The target was a thioredoxin domain-containing protein from ticks (Ixodoidea).

Target sequence: MALSQSALQLCRPFRSTFYRCIYSGKALRAQYAIQDKEDFKSKVLNSKKPVVVNFRASWCGPCKMLTPRLESAVDARGEKLDLAKVDIDQQADLALEYEVEAVPAVIMFKDGQVVDRFLGLKDQDQINSFLDKAVGSS

Starting minibinder sequence: DEEGRRLLRYFYRRYPKVTLAFMRYLYENPDEDPDEIVEEFYEEYRDQVEPEERDAFKEMLEYAAEKREEHLKNLEAILL

A model of the two together, with the target as the first chain:
Amino acid sequence: MALSQSALQLCRPFRSTFYRCIYSGKALRAQYAIQDKEDFKSKVLNSKKPVVVNFRASWCGPCKMLTPRLESAVDARGEKLDLAKVDIDQQADLALEYEVEAVPAVIMFKDGQVVDRFLGLKDQDQINSFLDKAVGSS
Amino acid sequence: DEEGRRLLRYFYRRYPKVTLAFMRYLYENPDEDPDEIVEEFYEEYRDQVEPEERDAFKEMLEYAAEKREEHLKNLEAILL
């Protein structure tokens, strides 16, 4: 599969009239919705990067306010970390496993382990400080 | 109030699917009478909890319905 190897090199718009990435952008941009426990294991627990996990629900008003702030903050840090979204209505067992008793809840994972977390709506500065502890200062 | 929070936490841990289903229904229907929501949900779903826990289950539903407006104001959707 030459394209899968070349997709990492073809991410630039080169000689072709297409400069969009030929590979799946989702493989490099790690903002994804977790589909089940196996998906969580592969994308969060087995990740070589820090992964910030946003536990949320569609009926949760504060979650709707937090999500774009968190997405923007993760985007600003490029390839340093991934963002996984977990819908507690669909993934109640995951929420219980990590003791998520209220939403929004945000948990930082490094090397498959919880290293920090917060609960409730936070402003941009609080989110930035939270993320910087995981990716910036060590 | 502390007893209500304790019941909600208990049922969330023991019966997470039915508890979250109630929270979704409650928050997706803000204009419906909360007492009617509780009665309707209880009658339909009480068989999903052990018979000995059904009275406490209904108390939990009543607590969550009563606290809906407060939870929205506090930017939290489930507990606290």

All structures and binding effects described here, however plausible, were computed rather than measured.

Trial 1 made the swaps Arg24Leu/Tyr27Pro in the binder's second helix. Both original residues lay against target Trp59, and Arg24 formed a salt bridge with target Asp89. The call was that predicted binding went sharply down. No reliable pose emerged, plausibly because leucine could not keep the salt bridge and proline disrupted the helix.

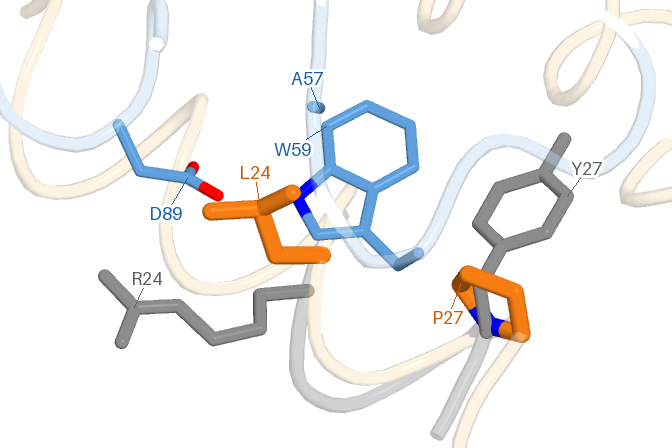
Arg24Leu/Tyr27Pro overlaid on the parent pose near target Trp59 and Asp89, with old side chains gray, new ones orange and target residues blue. Throughout, dashed lines are the polar contacts of just the one model drawn; a bond that most other predictions lack is treated as absent in the text.

Trial 2 put Glu76Ile/Ile78Lys into the binder's tail, where Glu76 grazed target Pro62, Val103 and Leu119, and Ile78 rested on target Trp59. Compared with the parent sequence, the variant showed a large loss of predicted affinity. Its placement was uncertain, and a charge beside the tryptophan may have been costly to bury.

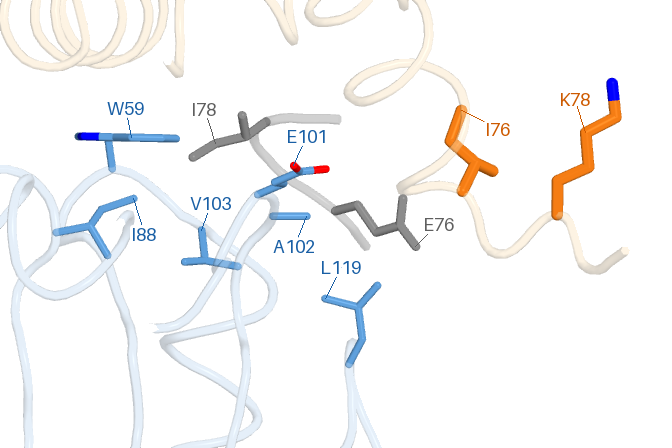
Glu76Ile/Ile78Lys overlaid on the parent pose near target Trp59, Val103 and Leu119.

Trial 3, Arg24Ile/Leu80Tyr, changed the arginine touching target Trp59 and Asp89, and a terminal leucine with no stable partner. With these swaps, the modelled complex seemed far more loosely bound. No dependable pose remained, and the missing salt bridge was again a suspect.

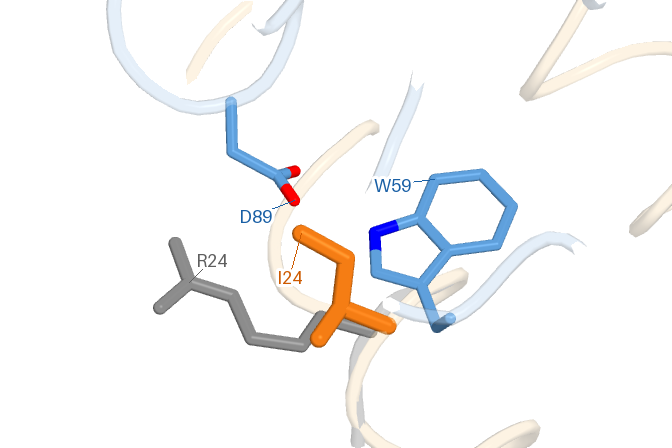
Arg24Ile overlaid on the parent pose near target Trp59 and Asp89.

Trial 4 was Ala77Met/Leu79Glu. Binder Ala77 touched target Trp59 and Cys60 and shared a backbone hydrogen bond with target Val103, while Leu79 lay against target Glu101. Relative to the parent sequence, the pair made the predicted interaction weaker. The pose was unresolved; methionine may have been too bulky, or the new glutamate repelled by target Glu101.

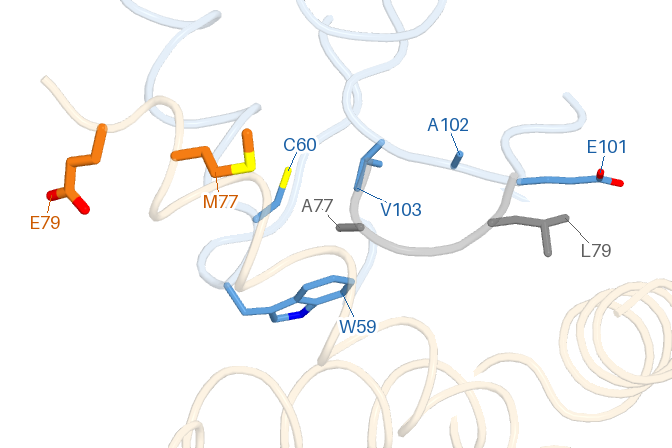
Ala77Met/Leu79Glu overlaid on the parent pose near target Trp59, Cys60 and Glu101.

Trial 5, Leu75Met/Ile78Glu, replaced a leucine skimming target Pro62, Pro104 and Leu121, and the isoleucine on target Trp59. The computed verdict was reduced binding, with no clear pose. Both charges had now fared poorly at binder position 78, suggesting a hydrophobic site, though neither was tested alone.

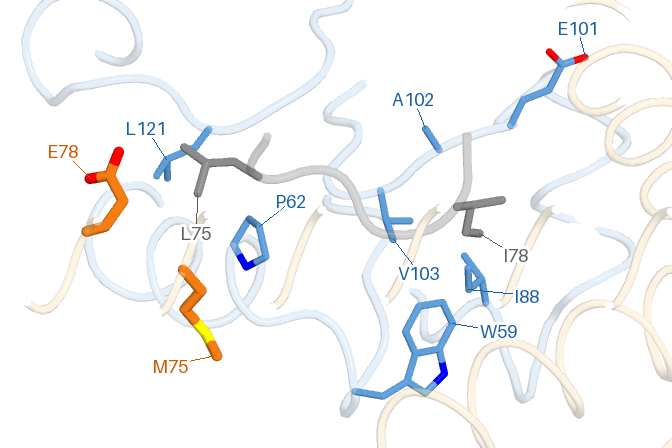
Leu75Met/Ile78Glu overlaid on the parent pose near target Trp59, Pro62 and Leu121.

Trial 6 was Tyr12Arg/Glu40Arg. Binder Tyr12 contacted target Leu96 and Glu101 and hydrogen-bonded to the backbone of target Val100; binder Glu40 had no lasting contact. Here, predicted binding got better, and both swaps entered the parent sequence. Arg12 kept the Leu96 contact and the hydrogen bond. Binder Arg13 lost its salt bridge to target Glu101, but binder Leu80 settled onto target Ile88, Ala102 and Val103. A better seated tail may have explained the gain.

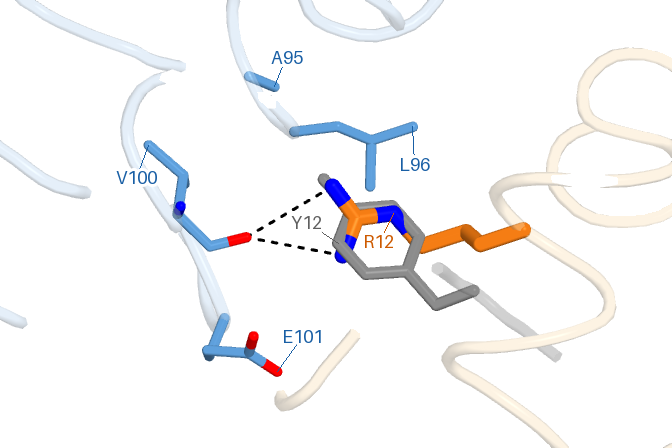
Tyr12Arg beside target Leu96, Val100 and Glu101.

Trial 7 was Ile78Gly/Leu79Met. Binder Ile78 now touched target Trp59, Cys60 and Pro62 and held the backbone bond to target Val103, while Leu79 brushed target Glu101 and Ala102. The call was a steep fall in predicted binding. The binder could not be placed reliably, perhaps because glycine removed a hydrophobic anchor and loosened the tail.

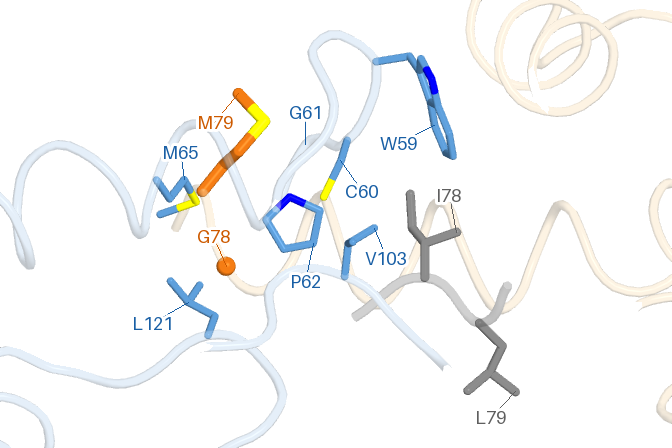
Ile78Gly/Leu79Met overlaid on the parent pose near target Trp59, Cys60, Pro62 and Val103.

Trial 8, Phe11Asn/Leu75Pro, changed a phenylalanine without a steady partner and a leucine grazing target Pro62 and Leu121. Compared with the parent sequence, this binder showed a large gain in predicted affinity, and both swaps were kept. Pro75 only brushed target Pro62, but binder Arg9 gained packing against target Glu101, as did binder His71 against target Pro62. Proline may have stiffened the tail in a useful shape, although its effect could not be separated from that of Asn11.

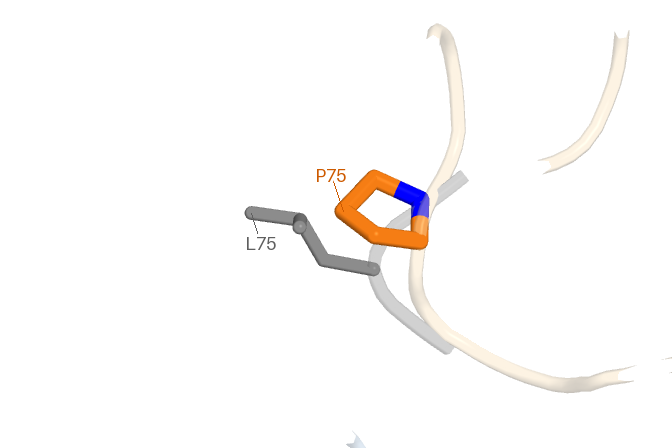
Leu75Pro, with no target residue near enough to draw.

Trial 9 was Arg13Tyr/Ala77Ile. Binder Arg13 lightly touched target Leu96, and Ala77 skimmed target Pro62, Ala102, Val103, Pro104 and Gly120. With these swaps, the modelled complex seemed about as tightly bound, so neither was kept. Tyr13 remained peripheral. Ile77 pressed on target Ala102, Leu119 and Gly120, and binder Ile78 on target Pro62 and Val103, but binder His71 lost its Pro62 contact, possibly offsetting those gains.

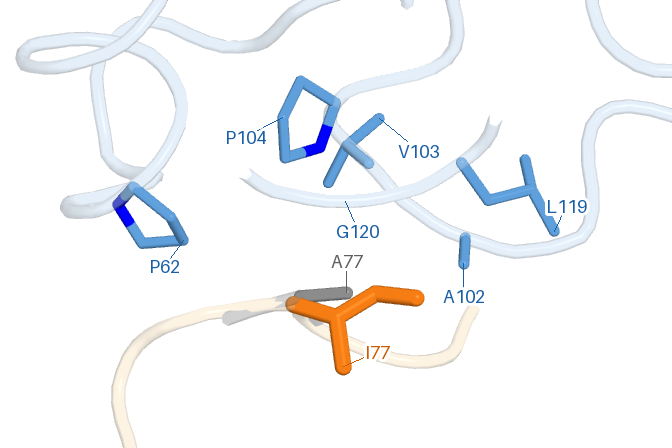
Ala77Ile beside target Ala102, Leu119 and Gly120.

Trial 10, Glu53Asp/Ala77Pro, changed the same lightly engaged alanine and a glutamate with no stable target contact. This time predicted binding got better, and both swaps were carried forward. Pro77 rested on target Leu119 and Gly120, although binder Glu76 lost a backbone hydrogen bond to target Leu121. Isoleucine had reached those residues too without a net gain, so proline's rigidity may have mattered more than the added contact.

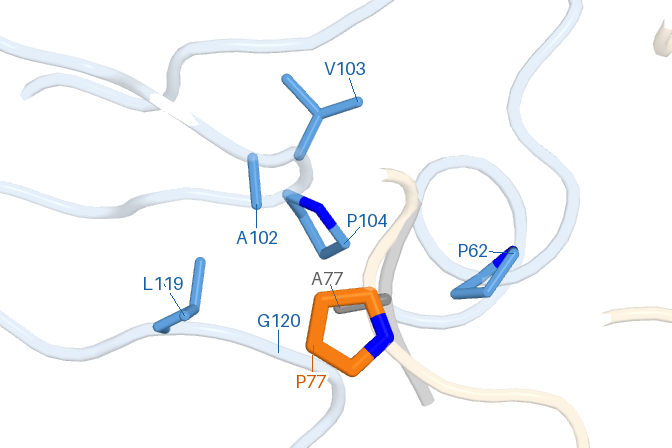
Ala77Pro beside target Pro104, Leu119 and Gly120.

Trial 11, Leu61Met/Lys73Arg, altered two residues of the binder's fourth helix, neither in regular contact with the target. Relative to the parent sequence, the predicted interaction was neither stronger nor weaker. The replacements found no partners either, which probably explained the result, and were dropped.

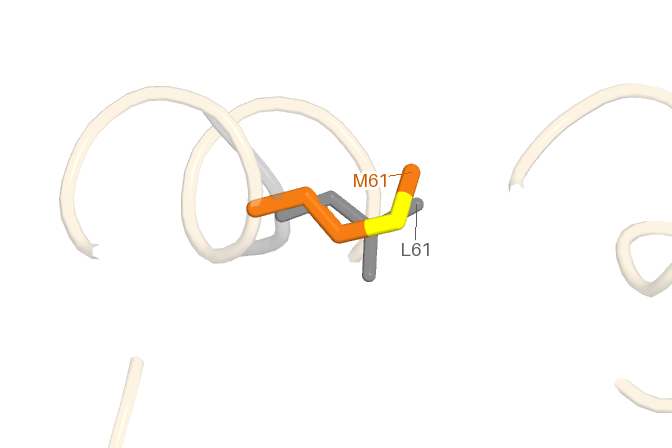
Leu61Met, with no target residue near enough to draw.

Trial 12, Leu61Met/Leu79Pro, repeated one helix swap and replaced the leucine brushing target Glu101 and Ala102. The computed verdict was essentially unchanged binding, and the parent sequence stood. Pro79 made the same faint contacts, suggesting that this side chain contributed little.

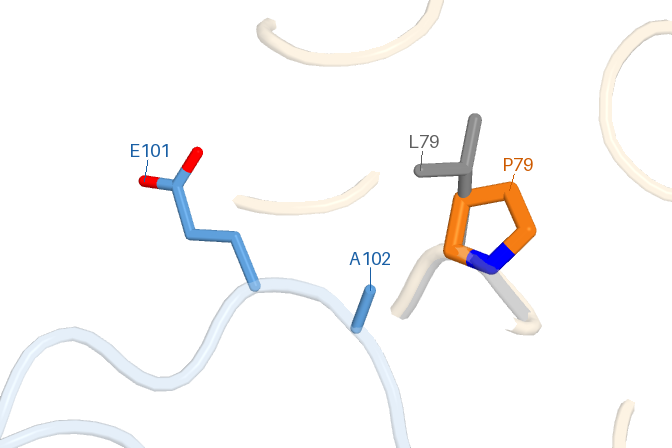
Leu79Pro beside target Glu101 and Ala102.

Trial 13, Arg14Lys/Leu79Pro, paired that tail swap with one at a binder arginine lacking a steady target partner. Predicted binding stayed about where it was, and neither swap was retained. Lys14 gained no contact, and Pro79 again appeared to be simply tolerated.

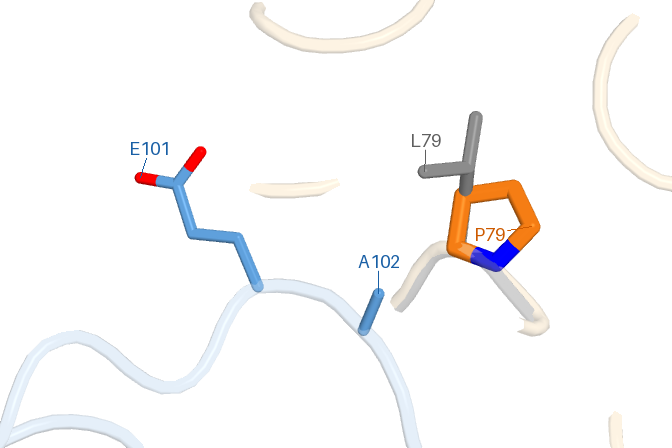
Leu79Pro with target Glu101 and Ala102 nearby.

Trial 14 was Leu20His/Leu80Tyr. Both binder leucines touched target Ile88; Leu80 also met target Glu101, Ala102 and Val103, with a backbone hydrogen bond to Glu101. The call was that predicted binding went down. Yet His20 reached target Ala92 and hydrogen-bonded to target Asp89, Tyr80 added a bond to the backbone of target Val100, and binder Arg24 gained one to target Ser58. Polar groups must shed water to form such bonds, which may not have repaid the lost contact between binder Leu20 and target Ile88.

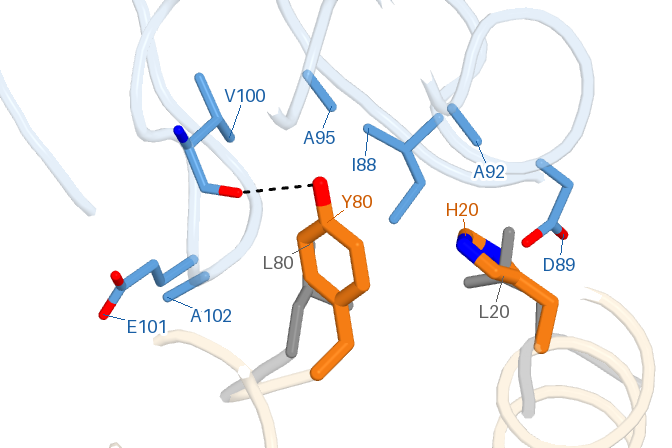
Leu20His/Leu80Tyr beside target Ile88, Asp89, Ala92 and Val100.

Trial 15, Leu20Asn/Arg24Ile, replaced the leucine on target Ile88 and the arginine spanning target Trp59 and Asp89. Against the parent sequence, the variant showed a large loss of predicted affinity. No trustworthy pose emerged, probably because a hydrophobic contact and a salt bridge were removed together.

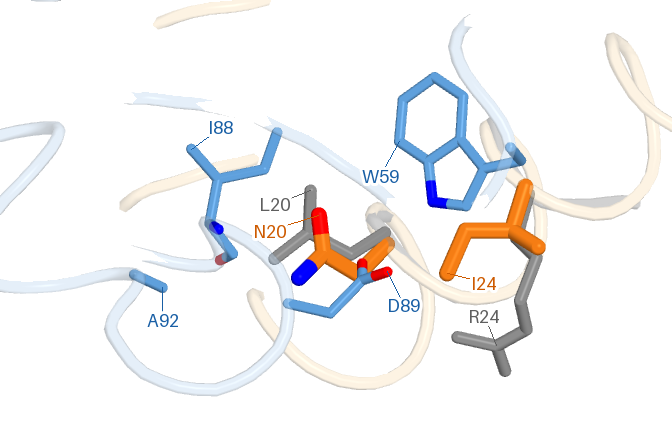
Leu20Asn/Arg24Ile overlaid on the parent pose near target Trp59, Ile88 and Asp89.

Trial 16, Leu20Gly/Glu28Asp, changed that leucine again, along with a glutamate lying against target Trp59. The modelled complex seemed much more loosely bound. Gly20 only grazed target Asp89, and Asp28 hardly reached Trp59, although binder Leu80 now met that ring. Shorter side chains likely left gaps, and glycine may also have destabilized the helix.

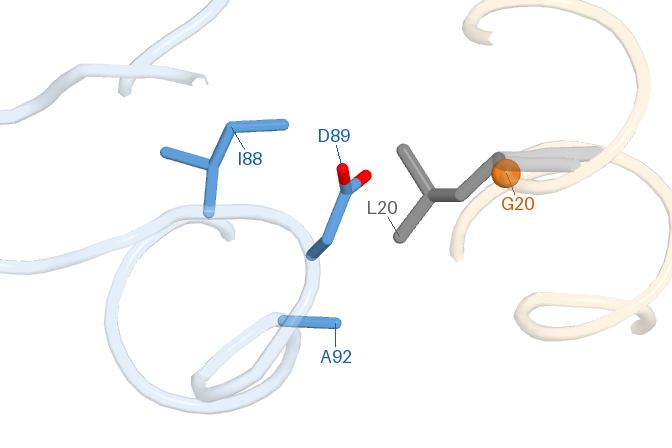
Leu20Gly beside target Ile88, Asp89 and Ala92.

Trial 17, Glu28Ile/Leu79Phe, replaced the glutamate on target Trp59 and the leucine skimming target Glu101 and Ala102. Relative to the parent sequence, the predicted interaction became weaker. Phe79 leaned on target Ala102, but Ile28 scarcely touched Trp59, and binder Leu80 traded target Val103 for Trp59. Both replacements at binder position 28 had thinned the tryptophan contact, hinting that glutamate's reach mattered.

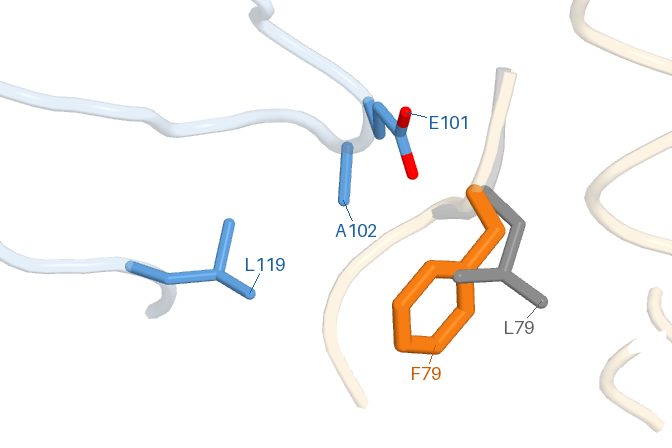
Leu79Phe beside target Glu101, Ala102 and Leu119.

Trial 18 was Ile78Met/Leu79Met. Binder Ile78 sat against target Trp59 and Cys60, with its backbone bonded to target Val103, while Leu79 remained peripheral. The computed verdict was greatly reduced binding. Met78 kept those interactions and added packing on Val103, and Met79 stayed peripheral, so the contacts did not explain the loss.

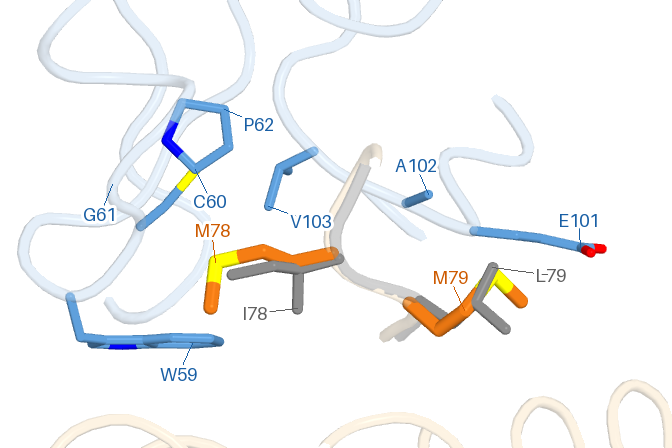
Ile78Met/Leu79Met beside target Trp59, Cys60 and Val103.

Trial 19 was Arg9Trp/Leu80Val. Binder Arg9 formed a salt bridge with target Glu101, and Leu80 lay among target Ile88, Glu101, Ala102 and Val103. Predicted binding stayed roughly where it was, leaving the parent sequence in place. Trp9 covered target Leu96, Glu99 and Glu101, perhaps compensating for the lost salt bridge. Val80 kept the backbone bond to target Glu101 and exchanged target Val103 for Trp59.

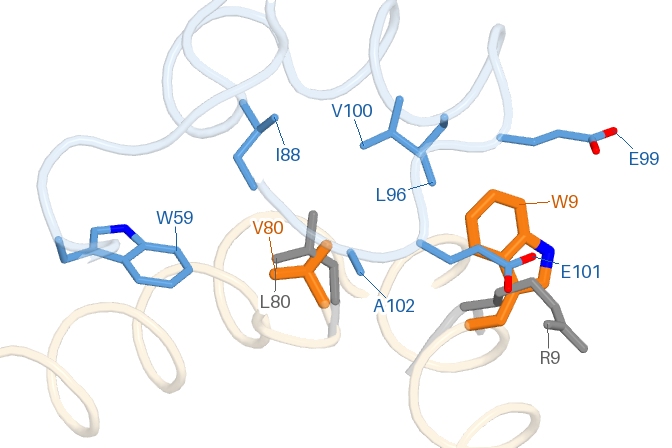
Arg9Trp/Leu80Val beside target Trp59, Ile88, Leu96 and Glu101.

The best design came from trial 10. It carried Phe11Asn/Tyr12Arg/Glu40Arg/Glu53Asp/Leu75Pro/Ala77Pro, had a confidently modelled interface, and was predicted to bind far better than the start.

Final sequence: DEEGRRLLRYNRRRYPKVTLAFMRYLYENPDEDPDEIVERFYEEYRDQVEPEDRDAFKEMLEYAAEKREEHLKNPEPILL

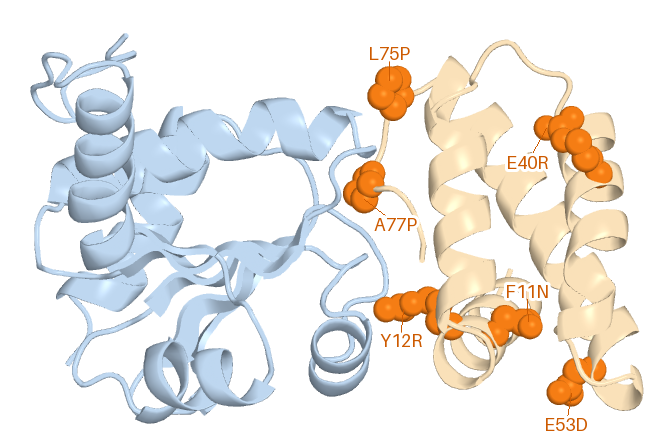
The final complex, with the target pale blue, the binder pale orange and side chains that differ from the start as orange spheres.

Overall, the predictions favored a binder that surrounded target Trp59, using binder Met23, Arg24, Tyr27, Glu28 and Ile78. They favored leucine at binder position 20 against target Ile88, and arginine at 24 to pair with target Asp89. On the first helix, binder Arg12 supplied a hydrogen bond to the backbone of target Val100, while position 9 accepted arginine or tryptophan beside target Glu101.

In the binder's tail, the predictions favored prolines at 75 and 77, isoleucine at 78, and leucine or valine at 80, with the backbones of 78 and 80 bonded to target Val103 and Glu101, respectively. They disfavored charge, glycine or even methionine at 78, polar residues or glycine at 20, shorter side chains at 24 and 28, and proline at 27. Because every swap came in a pair, each of these single-position preferences remained an inference.